Target, a ubiquitin-like domain-containing protein from Plasmodiophora brassicae: MGGRGEYLRLKRQKTTVFVHADPEDTIRTVKERLGEAIGVTPEDIRVHRSLDEGNPPLDESLSLVELSIANDVELYFALKIKPDKPPEETGEEAEEETEETWEKPVAELISFGEQLSSST

Starting minibinder: SNSPYIPLQVPKDGKTTIYVIGEVDFMAELLEKVFSEFPGQRKALKFSDSEKEAIKKKISEAKNGDIIEINGFSFKVTKNGKKVKLELIEQ

Backbone model:
């Protein structure tokens, strides 16, 4: 039984994309909609359940219900690094860049301008 | 200013990018979620039925590339077939 108007929050760095998705939709469909929003081919997107190191990207053939992803769940995505020219800071990083064509999944809180307030 | 719940951290000078993509009929409900995540928004945002209808009409009447205002925020509208993308324009 699907929810009423389900949607996902997909976060990367300072980017958040809210995408309508039904429980029967696959991760592939989610990647297609996400790519449409940010102007990226689905082949250049990986979706992750968490920011933990070592977790593989979600299998794009699986549906949200198969993955037990409920309404309003926050997921993360990372983009393929487009090699333009390697940084010259270290050769090790150049070798890592060659082997790791994908950025690390990272997400930041939404922020606007200069509105600093105490967090407690 | 001791809020019992602080869903946001410190605002920064960086560029926040928010996209909402879907069909017009669902956009008002999606925007309720979007605005609820905005920093400084301490109240859950809920649109009335008439507000949802007005938002739907505003989006439906917008042309590709238009900038429209919803709940005090400006969005650039991109239309692709039956799908609509809203991109938040941070002022």
């Amino acid at each position: 039984m699907g929810g009423r108007g389900e949607y996902l929050r997909l976060k990367r760095q300072k980017t958040t994309v809210f995408v309508h998705a039904d429980p029967e939709d696959t991760i592939r469909t989610v990647k297609e909609r996400l790519g449409e929003a940010i102007g990226v081919t689905p082949e250049d997107i990986r979706v992750h359940r968490s920011l933990d190191e070592g977790n593989p990207p979600l299998d794009e053939s699986l549906s949200l219900v198969e993955l037990s992803i409920a309404n309003d769940v926050e997921l993360y995505f990372a983009l393929k690094i487009k090699p333009d020219k390697p940084p010259e800071e270290t050769g090790e990083e150049a070798e890592e860049e060659t082997e790791e064509t994908w950025e690390k999944p990272v997400a930041e809180l939404i922020s606007f301008g200069e509105q600093l307030s105490s967090s407690t | 200013s001791n809020s019992p719940y602080i869903p946001l951290q410190v605002p920064k000078d960086g560029k926040t990018t928010i996209y909402v993509i879907g069909e017009v009929d669902f956009m008002a409900e999606l925007l309720e979620k979007v605005f609820s995540e905005f920093p400084g928004q301490r109240k859950a945002l809920k649109f009335s039925d008439s507000e949802k209808e007005a938002i739907k009409k505003k989006i439906s009447e917008a042309k590709n590339g238009d900038i429209i205002e919803i709940n005090g925020f400006s969005f650039k509208v991109t239309k692709n077939g039956k799908k609509v993308k809203l991109e938040l324009i941070e002022q």

All structures and outcomes described here are computed predictions, not laboratory measurements.

## Trial 1: Pro11Gln and Phe38Val

In the starting binder, loop residue Pro11 has no steady contact with the target, while Phe38, on the first helix, rests against target Phe112. Does swapping them for glutamine and valine help, hurt or make no difference?

Prediction: It hurts. The variant has no reliable pose, so its contacts cannot be read. Losing the aromatic contact may matter, but either swap could be responsible. The starting design remains the current lead.

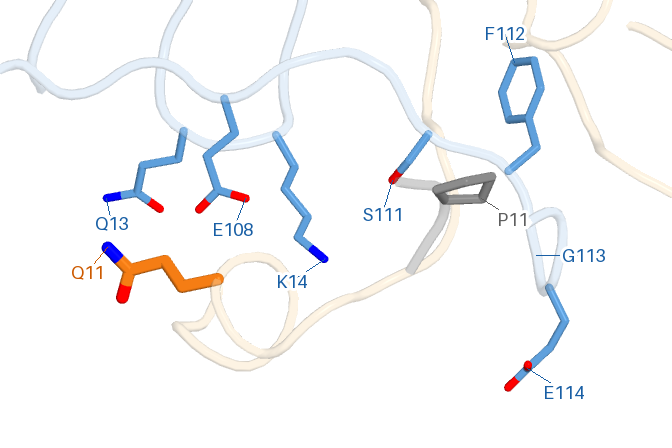
Pro11Gln, overlaid on the earlier pose near target Lys14 and Phe112, with the old side chain gray, the new one orange and target residues blue. Each close-up shows one of several predicted models, with close polar atoms joined by dashes; some don't hold up in repeat predictions, and the text doesn't count them.

## Trial 2: Lys83Arg

Lys83, on the binder's fourth strand, forms a salt bridge with target Glu36 and lies near the like charge of target Arg33. Does Lys83Arg strengthen binding?

Prediction: Yes, stronger binding is expected, and this becomes the current lead. In a shifted pose, Arg83 keeps the salt bridge and also lies against target Arg33. Its broad, flat guanidinium group probably adds enough packing to offset the charge repulsion.

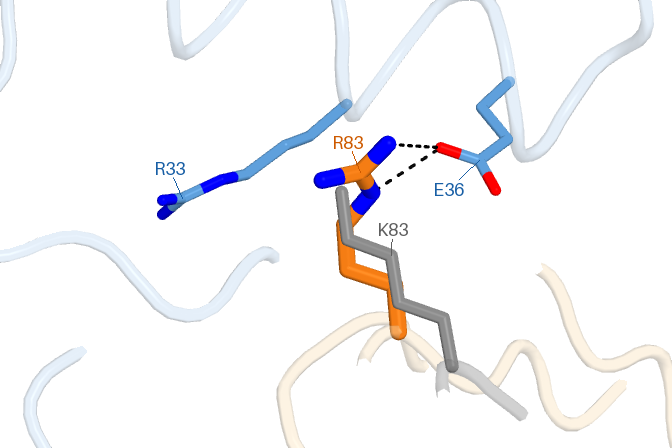
Lys83Arg beside target Arg33 and Glu36.

## Trial 3: Pro7Phe and Ile21Trp

The binder's loop residue Pro7 has no lasting target contact. Ile21, on its first strand, pairs backbones with target Phe18 and His20 and nestles against Val19, Glu36 and Ala37. How does a variant with Pro7Phe and Ile21Trp fare?

Prediction: It fares far worse, and no dependable pose emerges. Tryptophan may be too bulky for the space isoleucine fills, though Pro7Phe could share the blame.

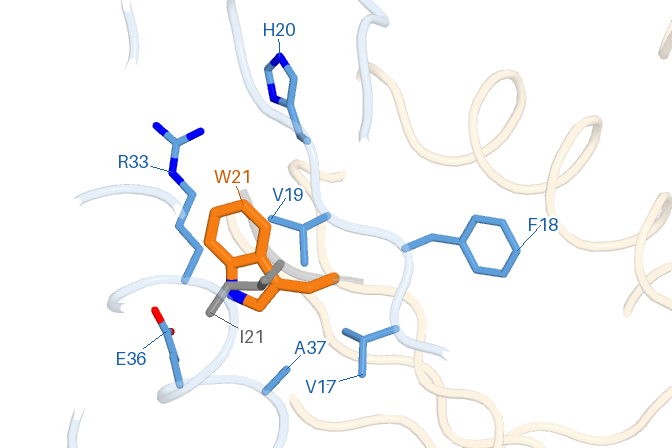
Ile21Trp among target Val19, Glu36 and Ala37.

## Trial 4: Asn2Asp and Arg83Gly

Asn2 sits in a binder loop without a target partner, whereas Arg83 engages target Arg33 and Glu36. How do Asn2Asp and Arg83Gly affect the thermodynamic favourability of binding?

Prediction: Computed favourability falls sharply. Neither new residue holds a contact with the target. Glycine has no side chain to offer, so the lost salt bridge and packing are the likely cost, perhaps along with a less stable strand.

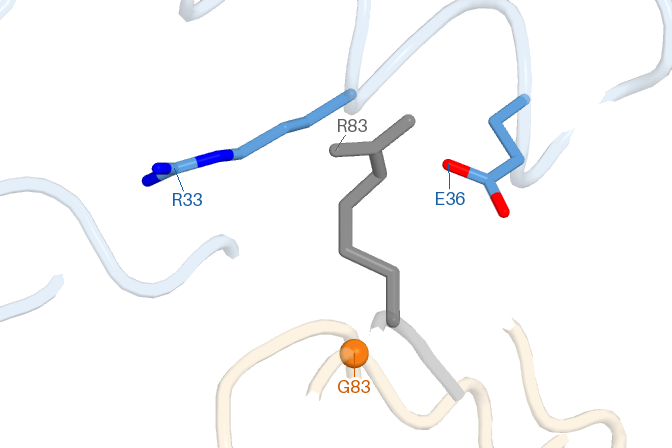
Arg83Gly opposite target Arg33 and Glu36.

## Trial 5: Val20Ile and Glu37Tyr

Val20, on the binder's first strand, touches target Phe18, and Glu37, on its first helix, forms a salt bridge with target Arg9. How do Val20Ile and Glu37Tyr alter recognition of the target?

Prediction: Modelled recognition is about the same, and neither swap is kept. Ile20 still meets Phe18. Tyr37 hydrogen-bonds to target Tyr7 and Asp72 and lies against Tyr7, Arg9, Phe18 and Phe112. These gains may only repay the lost salt bridge.

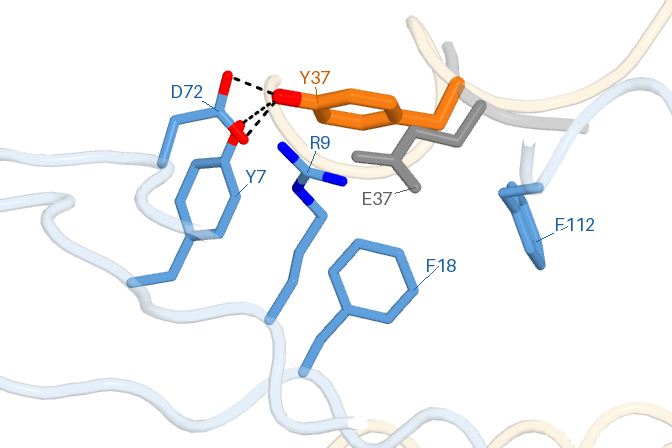
Glu37Tyr with target Tyr7, Arg9, Phe18, Asp72 and Phe112.

## Trial 6: Thr17Asn and Phe26Ile

Thr17, on the binder's first strand, makes backbone hydrogen bonds with target Lys14 and Thr16 and touches Thr15. Binder Phe26, in a loop, leans on target His20. Are Thr17Asn and Phe26Ile together helpful, harmful or neutral?

Prediction: They are helpful, and both join the current lead. The new residues keep the same partners, while the pose adjusts and binder Val34 reaches target Tyr7. The contacts do not clearly explain the gain.

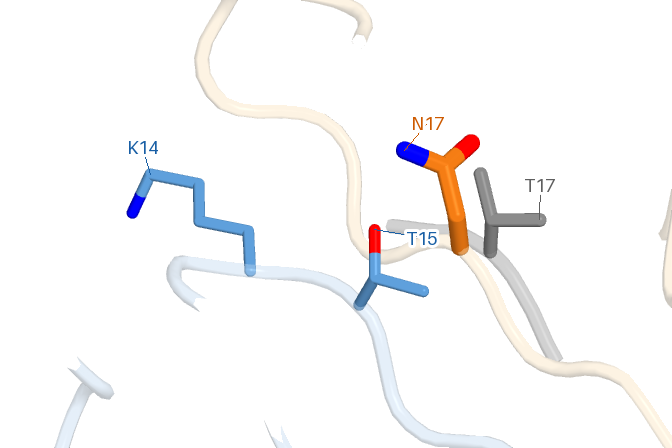
Thr17Asn alongside target Lys14 and Thr15.

## Trial 7: Lys33Arg and Pro39Leu

Lys33, on the binder's first helix, touches target Gly5 and Tyr7, and Pro39, in the following loop, touches target Leu116. Do Lys33Arg and Pro39Leu give tighter binding than the current lead?

Prediction: Yes, modelled binding is tighter, and both are carried forward. Binder Arg33 forms a salt bridge with target Asp72 and packs against Tyr7, Phe18 and the like-charged Arg9. Leu39 has no steady contact, but as the pose moves, binder Glu37 gains a salt bridge with target Lys11. The arginine looks the likelier contributor, though this trial cannot separate the two.

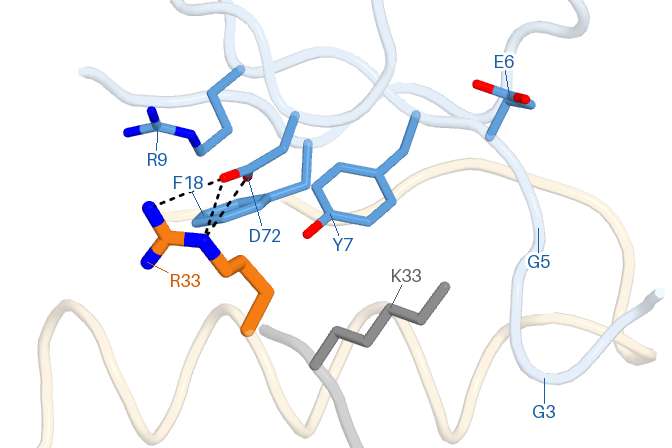
Lys33Arg among target Tyr7, Arg9, Phe18 and Asp72.

## Trial 8: Arg33Thr

The binder's Arg33 now spans target Tyr7, Arg9, Phe18 and Asp72. How does Arg33Thr compare with the current lead?

Prediction: It does much worse. Thr33 touches and hydrogen-bonds to target Tyr7 but reaches none of the other three, and the bridge from binder Glu37 to target Lys11 disappears. This lone swap shows that position 33 matters, probably through arginine's length and positive charge.

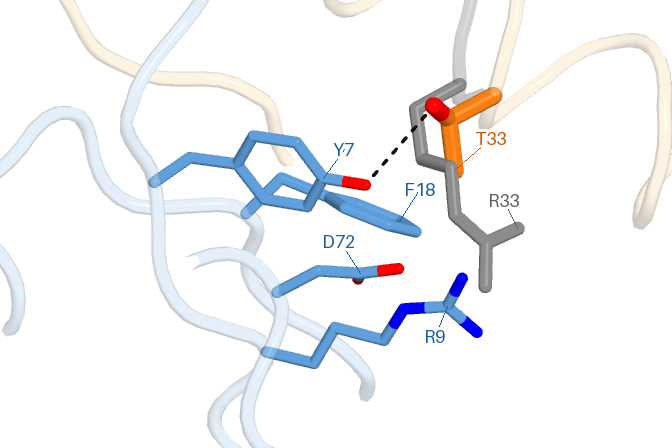
Arg33Thr facing target Tyr7, Arg9, Phe18 and Asp72.

## Trial 9: Glu23Gly and Glu29Asn

The binder's loop residue Glu23 meets target His20 through packing and a backbone hydrogen bond. Glu29, on the first helix, touches target Gly2. What do Glu23Gly and Glu29Asn do to the favourability of binding?

Prediction: It is expected to stay about level, so the current lead stands. Gly23 keeps the backbone bond, and Asn29 only grazes target Gly5. Neither glutamate side chain appears essential.

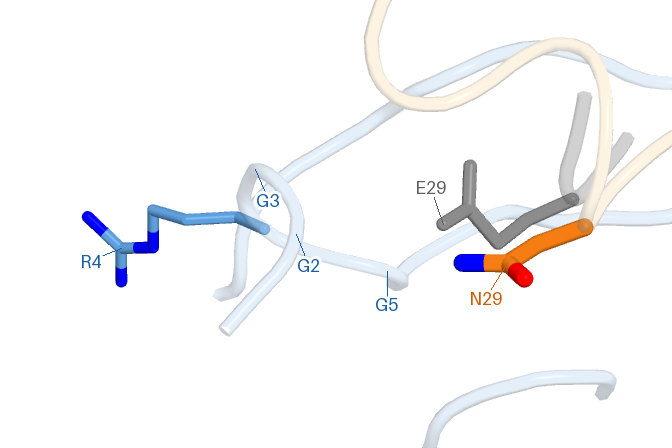
Glu29Asn near target Gly2, Gly3, Arg4 and Gly5.

## Trial 10: Glu29Trp

Binder Glu29 still rests on Gly2, near the target's amino terminus. How does Glu29Trp change recognition?

Prediction: Computed recognition worsens. The pose shifts, and Trp29 finds no stable partner. Asparagine was tolerated here in the previous pair, so losing the charge seems an unlikely cause. A bulky ring with nowhere to settle is more plausible.

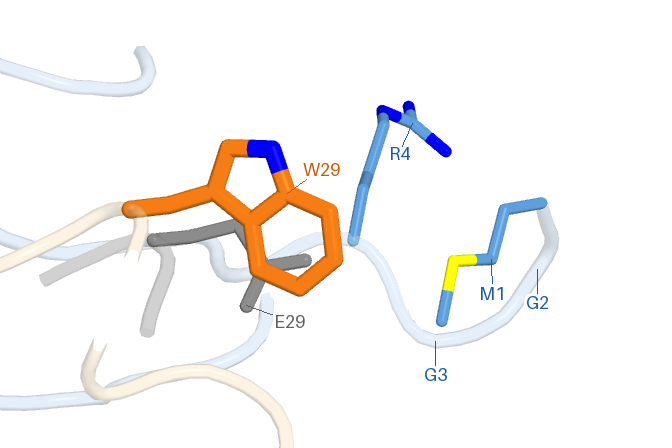
Glu29Trp near target Met1, Gly2, Gly3 and Arg4.

## Trial 11: Pro7Asn and Tyr19Ala

Binder Pro7 has no regular partner. Tyr19, on the first strand, packs against target Thr15, Val17 and Ile38 and pairs backbones with Thr16 and Phe18. Do Pro7Asn and Tyr19Ala help, hurt or change nothing?

Prediction: They hurt badly. Asn7 stays out of contact, and Ala19 keeps the backbone bonds but loses all the packing. Strand pairing probably needs the support of a large side chain covering this mostly hydrophobic patch.

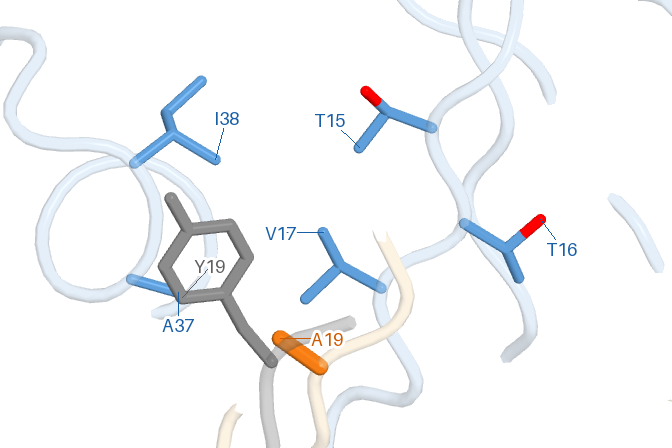
Tyr19Ala over target Thr15, Val17 and Ile38.

## Trial 12: Val10Ile and Asn17Asp

Val10, in a binder loop, makes no steady contact, while Asn17 pairs with the backbone of target Lys14 and Thr16 and touches Thr15. Do Val10Ile and Asn17Asp bring stronger binding?

Prediction: No, expected binding roughly matches the current lead, which is retained. Ile10 gains no partner, and Asp17 repeats asparagine's contacts. The hydrogen bonds here come from the backbone, which may be why a new charge is tolerated.

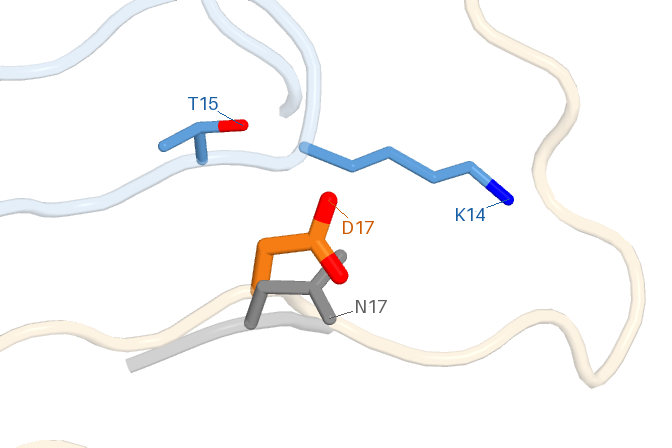
Asn17Asp next to target Lys14 and Thr15.

## Trial 13: Phe38Gln and Lys52Trp

Binder Phe38 now sits against target Thr16, Phe18 and Phe112, and Lys52, on the second helix, just brushes target Gly3. How does the design fare with Phe38Gln and Lys52Trp?

Prediction: It fares worse. Trp52 picks up target Arg4, but Gln38 holds none of the ring's contacts. Together with the earlier valine variant, this suggests that the target's two phenylalanines prefer an aromatic neighbour, although neither trial changes position 38 alone.

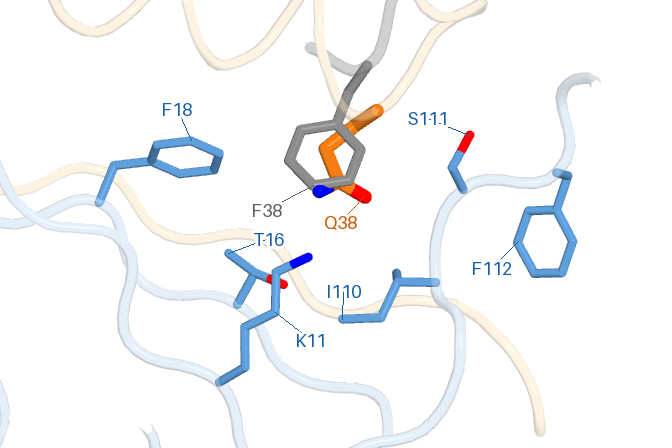
Phe38Gln among target Thr16, Phe18 and Phe112.

## Trial 14: Glu37Asp and Leu39Phe

Binder Glu37 forms salt bridges with target Arg9 and Lys11, close to the like-charged Glu74. Binder Leu39 has no settled contact. How does the favourability of binding respond to Glu37Asp and Leu39Phe?

Prediction: Modelled favourability goes down. Phe39 reaches target Leu116, but Asp37 loses both bridges and only skims Arg9, Phe18 and Phe112. Aspartate has the same charge with one less carbon, so it probably falls short of its partners.

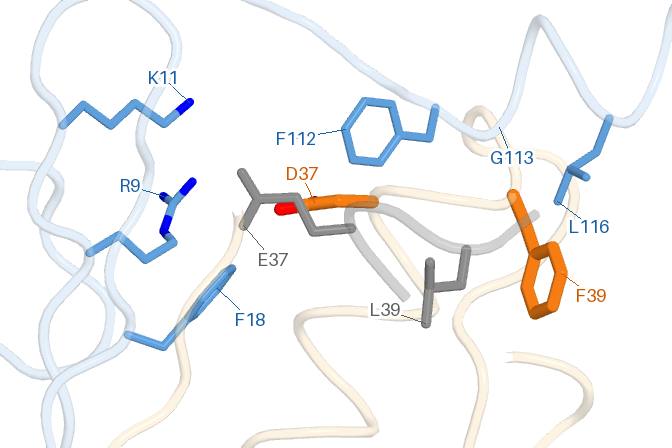
Glu37Asp and Leu39Phe with target Arg9, Lys11, Phe112 and Leu116.

## Trial 15: Tyr19Phe and Gln41Leu

The binder's Tyr19 covers target Thr15, Val17 and Ile38, and its loop residue Gln41 has no consistent partner. What happens to recognition with Tyr19Phe and Gln41Leu?

Prediction: Computed recognition is essentially unchanged, and the swaps are set aside. Phe19 preserves the packing and backbone bonds, while Leu41 adds no contact. The ring seems to matter more than its hydroxyl group.

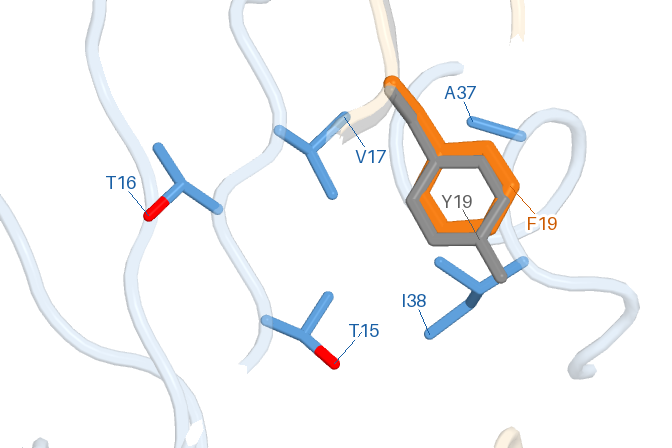
Tyr19Phe against target Thr15, Val17 and Ile38.

## Trial 16: Leu30Phe and Arg83Ala

Leu30, on the binder's first helix, touches target Tyr7, while Arg83 lies against target Arg33 and bridges to Glu36. Are Leu30Phe and Arg83Ala a help, a hindrance or neither?

Prediction: They are a major hindrance. Phe30 keeps Tyr7 and adds target His20, but Ala83 hardly reaches Glu36, and binder Ile18 and Asn80 lose packing as well. As with glycine at position 83, removing the arginine is the likely cause, though the accompanying swap may contribute.

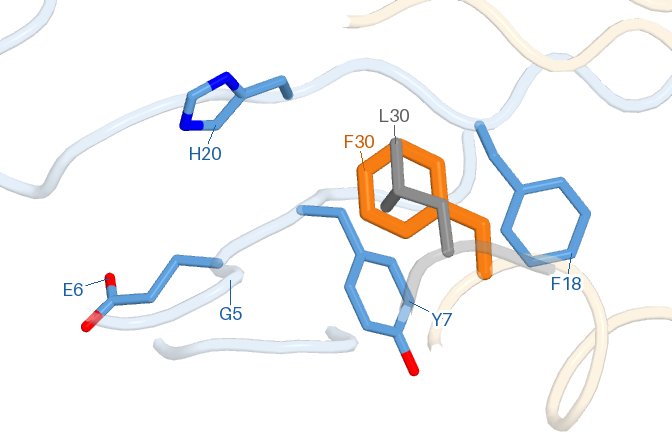
Leu30Phe near target Tyr7, Phe18 and His20.

## Trial 17: Tyr19Phe

Binder Tyr19, lying over target Thr15, Val17 and Ile38, now changes by itself. Does Tyr19Phe make binding stronger?

Prediction: No, computed binding is about the same, and tyrosine stays. Phe19 keeps those three contacts and the backbone bonds to target Thr16 and Phe18. With no second swap to mask an effect, the hydroxyl appears dispensable.

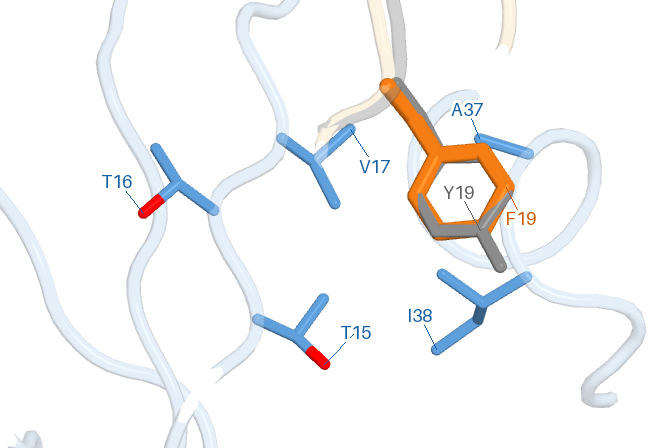
Tyr19Phe with target Thr15, Thr16, Val17 and Ile38.

## What the target wants

The best design overall comes from trial 7. It carries Thr17Asn, Phe26Ile, Lys33Arg, Pro39Leu and Lys83Arg, and is predicted to be far better than the start, with a confidently modelled interface.

Its sequence: SNSPYIPLQVPKDGKTNIYVIGEVDIMAELLERVFSEFLGQRKALKFSDSEKEAIKKKISEAKNGDIIEINGFSFKVTKNGKRVKLELIEQ

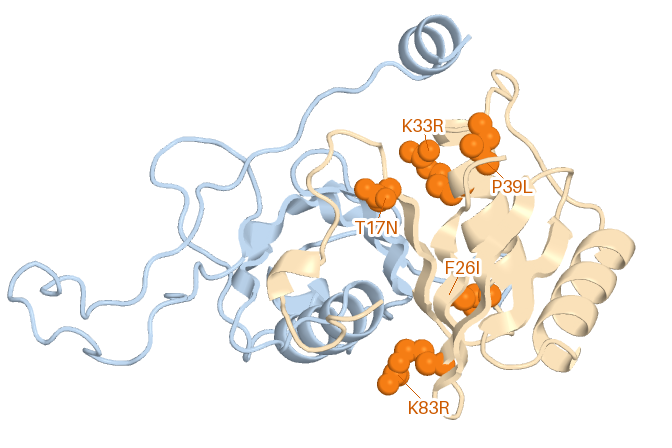
The final complex, with the target pale blue, the binder pale orange and side chains that differ from the start shown as orange spheres.

The predictions favor a binder strand, residues 17 to 21, that pairs with the target's backbone from Lys14 to His20. On it they favor an aromatic ring at 19, either tyrosine or phenylalanine, and probably a compact hydrophobic residue such as isoleucine at 21.

On the binder's first helix, they favor arginine at 33 to reach target Asp72 and phenylalanine at 38 to meet target Phe18 and Phe112. Position 37 seems to need reach, supplied by glutamate's salt bridges or tyrosine's packing and hydrogen bonds. At binder position 83, arginine is preferred over lysine opposite target Glu36.

The predictions argue against short side chains at binder positions 19, 33, 37 and 83, against losing the ring at 38, and against tryptophan at 21 or 29. Of these warnings, only those at 33 and 29 rest on single swaps, and the others are inferred from pairs.